# Mutating an antibody Fv against an Arf-GAP domain-containing protein

Target, an Arf-GAP domain-containing protein from Bilateria: MAASAKRKQEEKHLKLLREMSSLPPNRKCFDCDQRGPTYTDMTVGSFVCTSCSGILRGLNPPHRVKSISMTTFTQQEIEFLQKHGNEVSINYRIPSDKHF

Starting Fv, numbered sequentially along its heavy (H:) and light (L:) chains, with target residues left unprefixed: VH: EVKLHQSGAELVNPGASVKISCKAPGYSFSLYKMEWVKQRPGHGLEWIGEIDLWDDLINYNEKFKDKATFTADTSSNTAYMQLSSLTSDDSAVYYCAKDDFLYWGQGTTVTVSS VL: DIELTQSPSSMYASLGERVTITCKASQDISFLLNWFQQKPGKSPKTLIYHTDNLMDGVPSRFSGSGSGQDYSLIISSLEFEDMGIYYCLQFFRFPLTFGGGTKLELK

The two are predicted to dock like this:
């Protein structure tokens, strides 16, 4: 019972994250515009691609990044992302354009 | 917890095709990404590619783009990889893995006879 | 393609010993490296993702570190169940590539 309920809650949270990442402002990586973000930047509440998650982690101070699919999110973290997203977080954007 | 179940071992002729299935019972199938990996003795692990089951985005390793084809059937919670134009170099154990490699199938051995 | 070179290719270690396995990338991969364990006859199992994040259910004796091109997996006190082959994987850039593996055997 508890294990089954925990799995259902985790899948509910993953579904919400997939829905959020599919919304037009979030559909592209916040820092580089690559389509199909796979991570969250929990420091600013944005959706980013895998490559930018590594770059963000290397900043000073580092950003806290979480994989959408490989980690569990708390309800508070889900609510934080619901209140932010790429549109709201624009003031905290880190240039990660391609000159790389 | 819940395991990916792959189809059984295949013994096939050169030039033929084989279709490996990977069933994910007990999951909300379309929420996840499916990875495919090849393992041969002496050649380690090779990433074949992935399919994001949420939006059907596919990324192939260029090395395998003319060898492997990914499909999925949401109604049966099953992902597929078809390997075409088989040669002895295709003899290997093939794995599916889900959720950025968190859950792995048991492997499917493909043997291409000479 | 990004090449990952693991060292050593094989090793023997005693129970309770501290074990370090390294993975060197041919270019900066910005922490985007996972570690896997594969026991004989079994599928690989993810131990650590994104350099140093322990997967749920993985014992705390496992840890990861590194940055840039140089990464390490550490087992602080080796246990019998830790025998097997360890692989690193970079996911900074397609194609995803694995290291050649490190076979860990009991001395």
């Amino acid at each position: 019972m508890a294990a089954s309920a925990k799995r259902k809650q985790e899948e509910k949270h993953l579904k919400l994250l997939r829905e959020m990442s599919s919304l037009p402002p979030n559909r592209k990586c916040f820092d580089c515009d690559q389509r199909g973000p796979t991570y969250t930047d929990m420091t600013v509440g944005s959706f980013v691609c895998t490559s930018c998650s590594g770059i963000l982690r290397g900043l000073n101070p580092p950003h806290r990044v979480k994989s959408i699919s490989m980690t569990t999110f708390t309800q508070q973290e889900i609510e934080f992302l619901q209140k932010h997203g790429n549109e709201v977080s624009i003031n905290y954007r880190i240039p990660s354009d391609k000159h790389f | 917890e819940v395991k990916l179940h792959q189809s059984g071992a295949e013994l096939v002729n050169p030039g033929a095709s084989v279709k490996i299935s990977c069933k994910a019972p007990g999951y909300s199938f379309s929420l996840y990404k499916m990875e495919w990996v090849k393992q041969r003795p002496g050649h380690g692990l090779e990433w074949i590619g992935e399919i994001d089951l949420w939006d059907d985005l596919i990324n192939y390793n260029e090395k395998f783009k003319d060898k492997a084809t990914f499909t999925a059937d949401t109604s049966s919670n099953t992902a597929y990889m078809q390997l075409s134009s088989l040669t002895s170099d295709d003899s290997a154990v093939y794995y599916c893995a889900k959720d950025d490699f968190l859950y792995w199938g048991q492997g499917t051995t493909v043997t291409v006879s000479s | 393609d990004i090449e990952l070179t693991q060292s050593p290719s094989s090793m023997y270690a005693s129970l309770g010993e501290r074990v370090t396995i390294t993975c060197k990338a041919s270019q900066d991969i910005s922490f985007l490296l996972n570690w896997f364990q594969q026991k004989p006859g079994k599928s690989p199992k993810t131990l650590i993702y994104h350099t140093d994040n322990l997967m749920d259910g993985v014992p705390s004796r496992f840890s990861g570190s590194g940055s840039g091109q140089d990464y390490s997996l550490i087992i602080s006190s080796l246990e019998f169940e830790d025998m097997g082959i360890y692989y690193c994987l970079q996911f900074f850039r397609f194609p995803l590539t694995f290291g050649g593996g490190t076979k860990l055997e009991l001395k």

Nothing was measured experimentally, and all structures and effects on binding are computed predictions.

## Trial 1: Arginine at H:31, tyrosine at L:92

Arginine was put in place of H:Leu31 (CDR-H1) and tyrosine in place of L:Phe92 (CDR-L3). The starting design, the current lead, had no reliable placement on the target, so its contacts were unknown. The variant ranked lower and was equally hard to place.

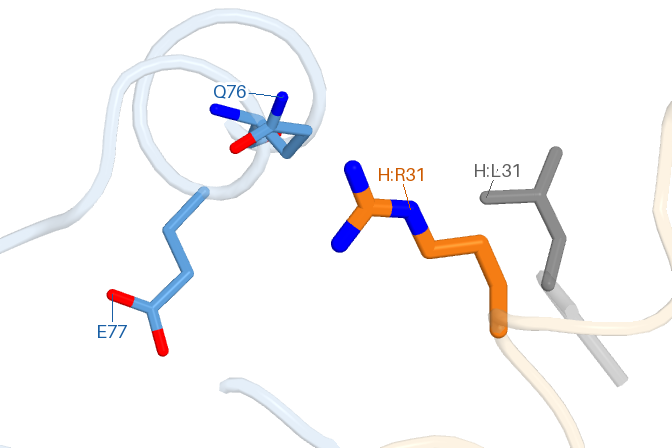
Arginine in place of H:Leu31, overlaid on the variant's tentative pose with Gln76 and Glu77 (old side chain gray, new orange, target blue). Only one of the repeated predictions is pictured each time, with dashes for its possible hydrogen bonds; the description keeps to bonds found in a majority of the models.

## Trial 2: Threonine at L:30

Threonine in place of L:Ser30 added a methyl group to CDR-L1. Predicted affinity decreased. Neither design docked convincingly, leaving the cause unclear.

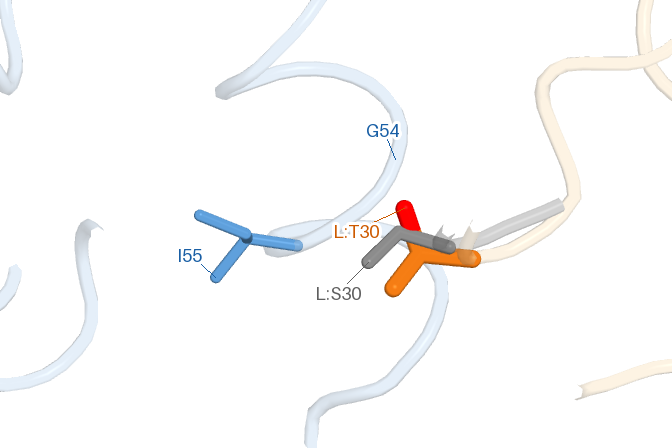
Threonine in place of L:Ser30, with Gly54 and Ile55.

## Trial 3: Glutamate at L:32, aspartate at L:50

Glutamate in place of L:Leu32 and aspartate in place of L:His50 added negative charge to CDR-L1 and CDR-L2. The pair was computed to be unfavorable, and the binding mode stayed unresolved.

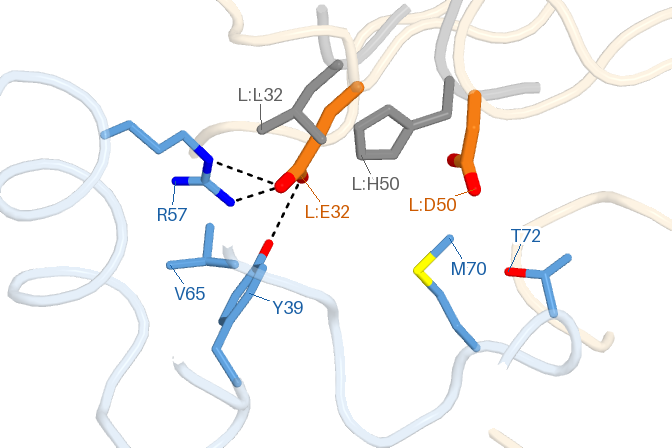
Glutamate at L:32 and aspartate at L:50, overlaid on the variant's tentative pose with Tyr39, Arg57 and Met70.

## Trial 4: Valine at L:31, leucine at L:49

Two aromatic rings were removed, with valine in place of L:Phe31 (CDR-L1) and leucine in place of the framework residue L:Tyr49. This design ranked worse, again without dependable contacts to explain why.

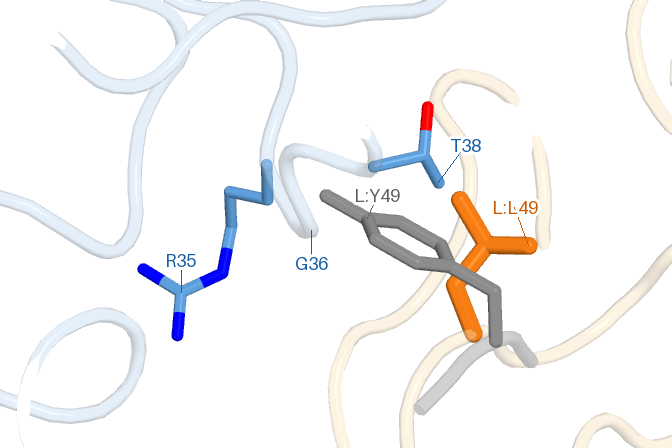
Leucine in place of L:Tyr49, overlaid on the variant's tentative pose with Arg35, Gly36 and Thr38.

## Trial 5: Glycine at H:102, leucine at L:49

Leucine in place of L:Tyr49 was next paired with glycine in place of H:Leu102 (CDR-H3). Predicted affinity increased, and the variant became the current lead.

A credible complex emerged, with L:Leu49 resting against Met70 and H:Gly102 grazing it. Glycine may have made room for the methionine or let CDR-H3 adopt a better shape, although this trial could not separate the mutations.

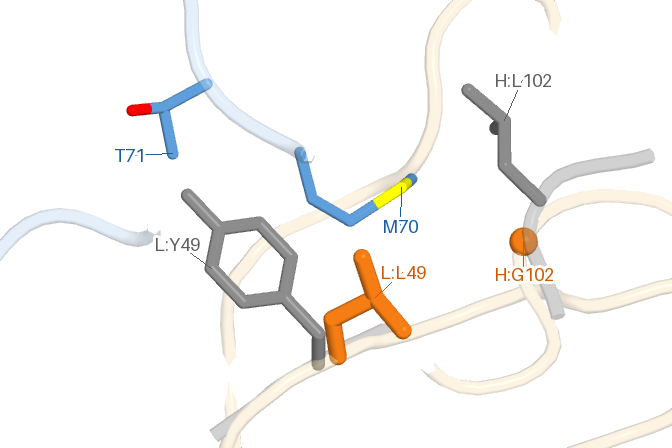
Glycine at H:102 and leucine at L:49, with Met70 and Thr71.

## Trial 6: Glutamine at H:100

H:Asp100 (CDR-H3) lightly contacted Tyr39, Ser67 and Met70. With glutamine in its place, the ranking was essentially unchanged, and the mutation was not kept. The longer, neutral side chain also brushed Thr38 and Thr50, suggesting that negative charge was dispensable here.

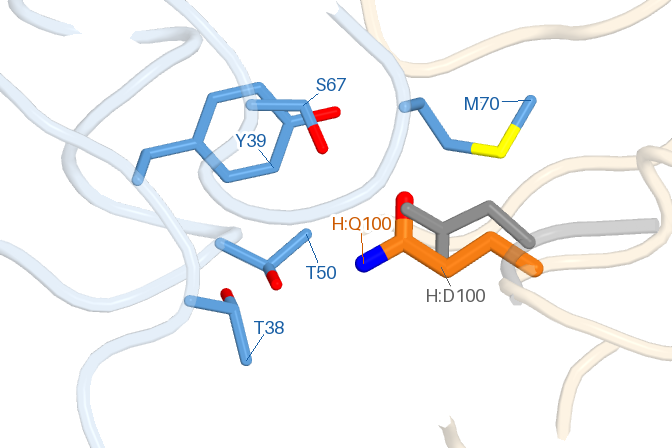
Glutamine in place of H:Asp100, with Thr38, Tyr39, Thr50, Ser67 and Met70.

## Trial 7: Phenylalanine at H:54, methionine at L:92

Phenylalanine was put in place of H:Trp54 (CDR-H2), and methionine in place of L:Phe92. The tryptophan lay against Arg18 and Glu19 and hydrogen-bonded to Ser22. L:Phe92 covered Ser51 and Ile55, with a backbone hydrogen bond to Ser51.

The variant ranked below the current lead, and its placement became uncertain. Loss of either the indole's hydrogen bond or the ring at L:92 could have been responsible.

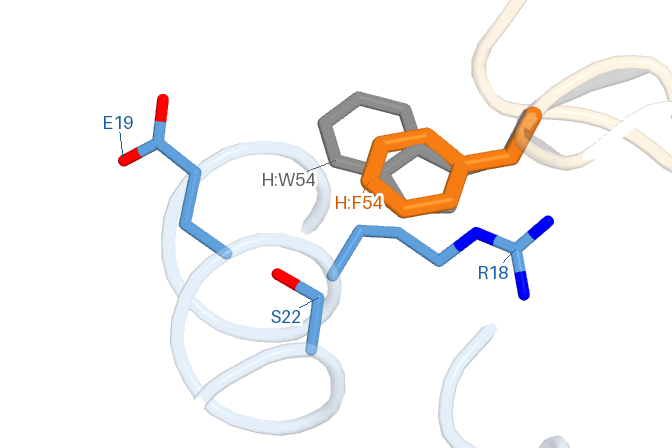
Phenylalanine in place of H:Trp54, with Arg18, Glu19 and Ser22.

## Trial 8: Glutamate at H:31, aspartate at H:54

Glutamate in place of H:Leu31 accompanied aspartate in place of H:Trp54. The leucine sat against Leu14 and Lys15, on the same helix as the tryptophan's partners, and its backbone hydrogen-bonded to Arg18.

Predicted affinity decreased sharply, and no dependable complex remained. Despite the nearby lysine and arginine, this helix probably favored nonpolar cover, and Glu19 may have repelled the aspartate.

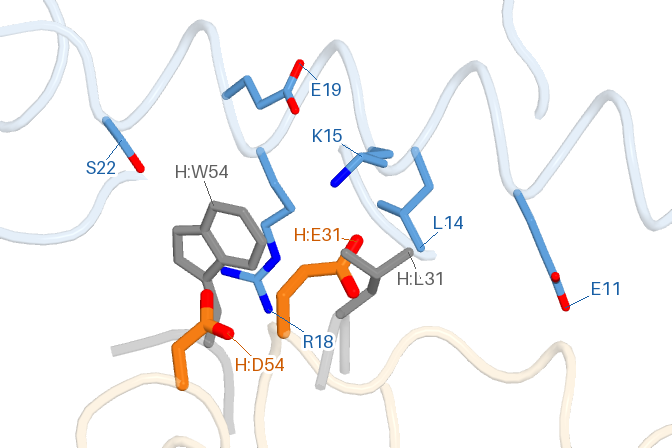
Glutamate at H:31 and aspartate at H:54, overlaid on the current lead's pose with Leu14, Lys15, Arg18, Glu19 and Ser22.

## Trial 9: Tyrosine at H:54

Tyrosine in place of H:Trp54 retained an aromatic ring and a hydrogen-bond donor. It was computed to be unfavorable, and the docking lost its certainty. The smaller ring and differently placed donor presumably could not both cover Arg18 and Glu19 and reach Ser22.

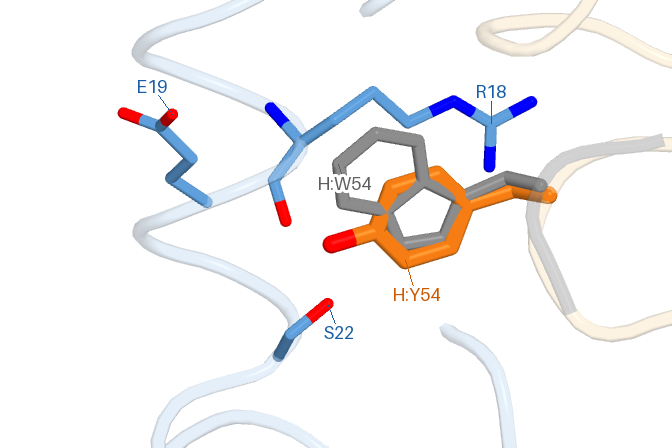
Tyrosine in place of H:Trp54, overlaid on the current lead's pose with Arg18, Glu19 and Ser22.

## Trial 10: Aspartate at H:33

H:Lys33 (CDR-H1) made only glancing contact with Arg18 and Thr38. Aspartate in its place ranked far lower and left the Fv without a settled position. Such faint contacts did not explain the loss, though the lysine may have balanced the Fv's own acidic loop residues.

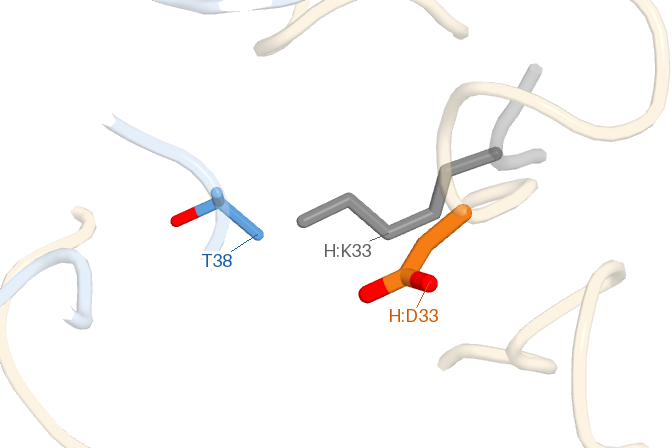
Aspartate in place of H:Lys33, overlaid on the current lead's pose with Thr38.

## Trial 11: Valine at L:31

Valine in place of L:Phe31 was now tested alone, removing a ring that lay over Arg57 and Gly58. Predicted affinity decreased greatly, and the complex became doubtful. A short, branched side chain may have fitted this helix surface poorly or disturbed CDR-L1.

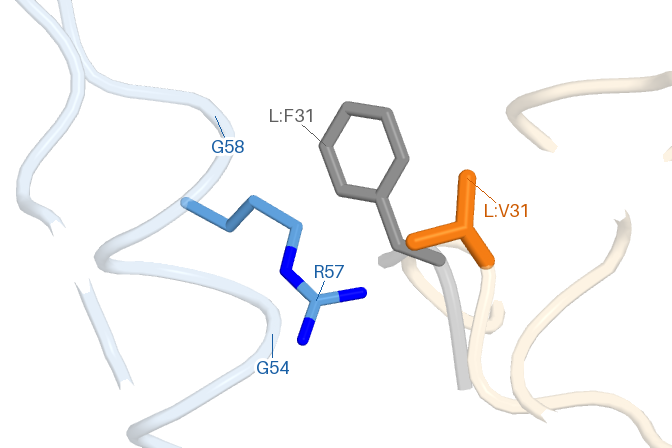
Valine in place of L:Phe31, with Gly54, Arg57 and Gly58.

## Trial 12: Phenylalanine at H:28, lysine at L:31

Phenylalanine in place of H:Ser28 (CDR-H1), which hydrogen-bonded to Glu11, was combined with lysine in place of L:Phe31, the ring over Arg57 and Gly58. The variant ranked about level with the current lead and was set aside.

H:Phe28 leaned on Glu11, while L:Lys31 found no lasting partner. H:Asp99 lost contact with Ser69, and the backbone hydrogen bond between L:His50 and Arg57 disappeared. Either the new ring offset these losses or flexible lysine was easier to accommodate than valine.

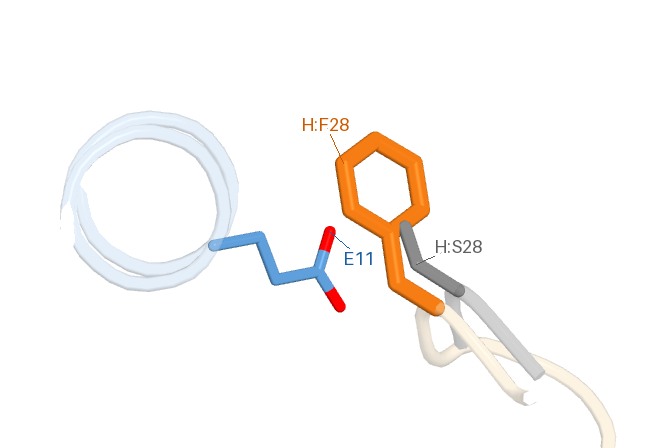
Phenylalanine in place of H:Ser28, with Glu11.

## Trial 13: Phenylalanine at H:54, tyrosine at L:31

Phenylalanine in place of H:Trp54 and tyrosine in place of L:Phe31 altered the rings beside Arg18 and Arg57, respectively. The pair was computed to be strongly unfavorable, with no trustworthy binding mode. This fitted a preference for tryptophan at H:54, but the tyrosine's share was unknown.

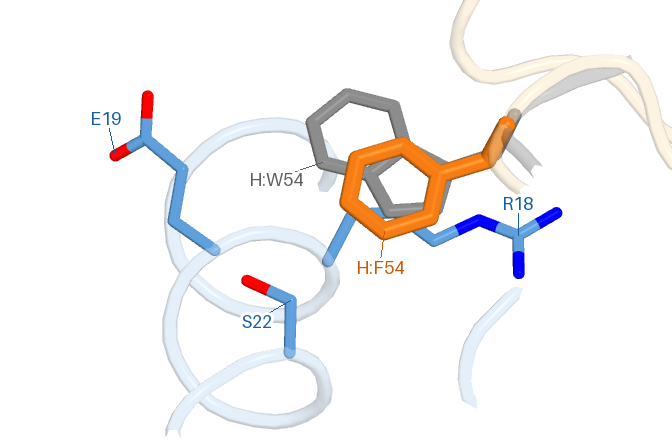
Phenylalanine in place of H:Trp54, with Arg18, Glu19 and Ser22.

## Trial 14: Tyrosine at L:49

Tyrosine in place of L:Leu49, which contacted Met70, restored the starting residue. Predicted affinity increased substantially, making this the current lead.

The tyrosine also lay against Met70, and H:Tyr32 gained contact with Ser69. Aromatic rings pair well with methionine sulfur, which may explain the advantage. Since only H:Gly102 now differed from the start, the gain in trial 5 could be attributed to the glycine.

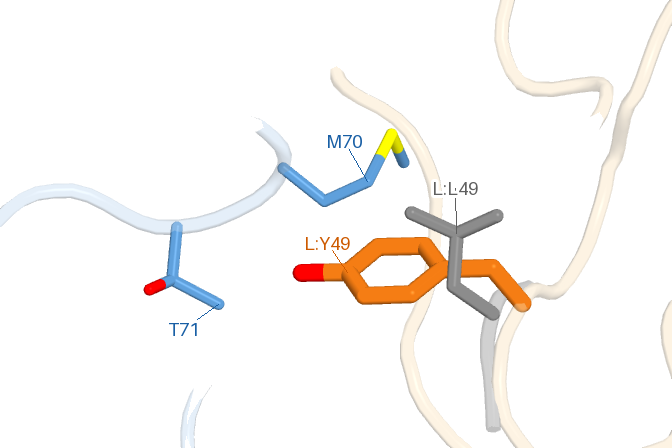
Tyrosine in place of L:Leu49, with Met70 and Thr71.

## Trial 15: Proline at H:31, threonine at H:52

Proline was put in place of H:Leu31, which contacted Leu14, Lys15 and Arg18, and threonine in place of H:Asp52 (CDR-H2), which formed a salt bridge with Arg18. The design ranked worse.

The proline merely skimmed Arg18 and Ser21, and the threonine held no persistent contact. The Fv shifted: H:Lys33 and H:Asp100 gained hydrogen bonds to Thr50, but H:Tyr32 left Leu14 and Ser69, and H:Trp54 left Glu19. The new bonds apparently could not compensate for a looser hold on the Arg18 helix.

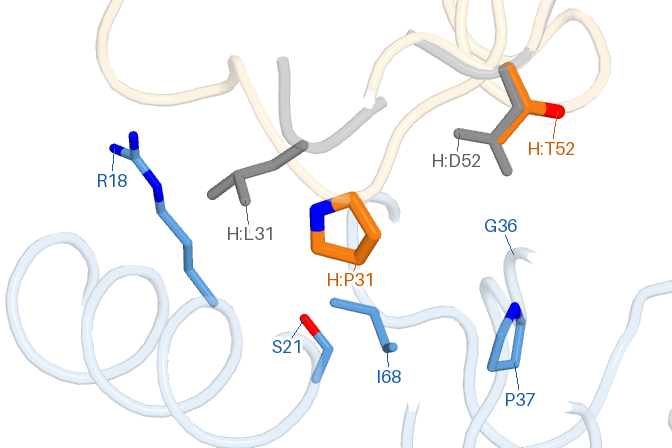
Proline at H:31 and threonine at H:52, overlaid on the variant's pose with Arg18, Ser21, Gly36 and Pro37.

## Trial 16: Glycine at L:30

Glycine in place of L:Ser30 removed a side chain lying against Gly54 and Ile55. Predicted affinity was about the same, and the current lead stood. The glycine only brushed Gly54, and L:Leu32 lost contact with Ser51, so these interactions probably contributed little.

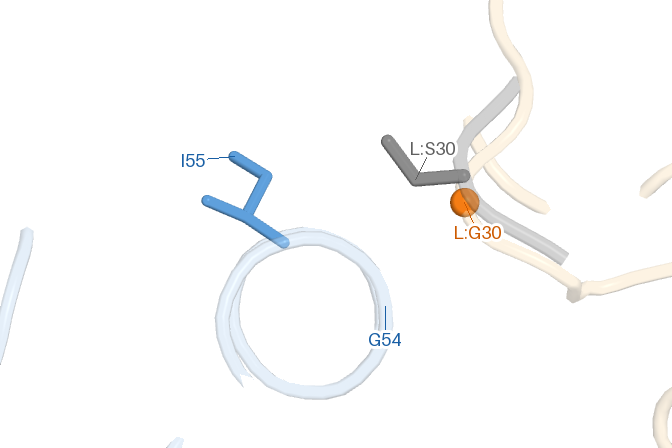
Glycine in place of L:Ser30, with Gly54 and Ile55.

## Trial 17: Tryptophan at H:55, proline at L:96

Tryptophan was put in place of H:Asp55 (CDR-H2), which scarcely reached Gly36, and proline in place of L:Leu96 (CDR-L3), which had no stable target contact. The variant ranked higher and became the current lead.

H:Trp55 spread across Ser21, Arg27, Gly36 and Pro37, hydrogen-bonding to the Pro37 backbone and, through its own backbone, to Arg35. H:Trp54 gained a hydrogen bond to the Arg18 backbone and L:Asp56 a salt bridge with Lys6, while L:Ser30 lost Ile55. The indole plausibly filled an underused surface. L:Pro96 stayed clear of the target, but an indirect contribution could not be excluded.

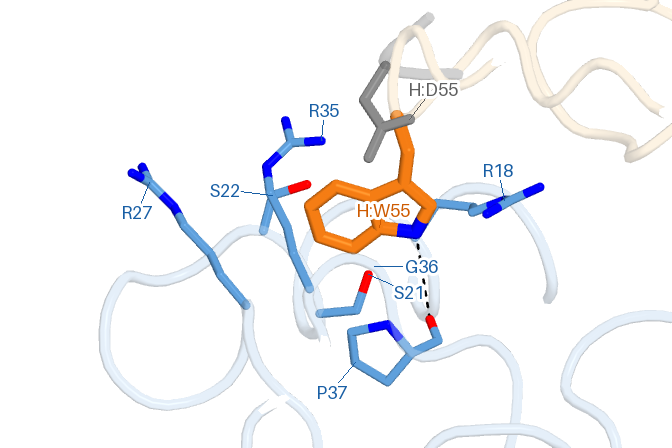
Tryptophan in place of H:Asp55, with Ser21, Arg27, Arg35, Gly36 and Pro37.

## The resulting design and the target's preferences

The best design overall carried H:Trp55, H:Gly102 and L:Pro96. It ranked far above the start, and its interface was predicted with confidence.

Final sequence: VH: EVKLHQSGAELVNPGASVKISCKAPGYSFSLYKMEWVKQRPGHGLEWIGEIDLWWDLINYNEKFKDKATFTADTSSNTAYMQLSSLTSDDSAVYYCAKDDFGYWGQGTTVTVSS VL: DIELTQSPSSMYASLGERVTITCKASQDISFLLNWFQQKPGKSPKTLIYHTDNLMDGVPSRFSGSGSGQDYSLIISSLEFEDMGIYYCLQFFRFPPTFGGGTKLELK

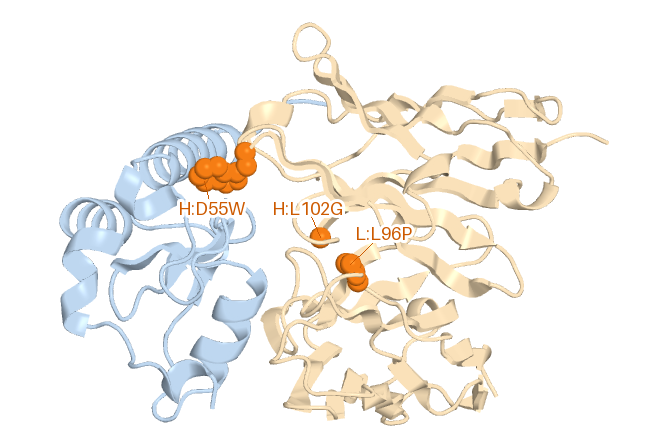
The final complex, with the target pale blue, the binder pale orange and side chains differing from the start as orange spheres.

Along the helix from Glu11 to Ser22, the predictions favored nonpolar cover with well-placed polar bonds: leucine at H:31, aspartate at H:52 to pair with Arg18, and tryptophan at H:54. Another tryptophan at H:55 suited the adjoining Gly36 and Pro37 surface, though it was tested only alongside L:Pro96. Near Met70, they favored glycine at H:102 and tyrosine at L:49. Phenylalanines at L:31 and L:92 covered the helix from Ser51 to Gly58, while H:100 tolerated glutamine and L:30 glycine.

The predictions argued against smaller residues at H:54, aspartate at H:33, valine at L:31 and leucine at L:49. Adding acidic residues in pairs was also computed to be unfavorable, even beside the target's basic side chains.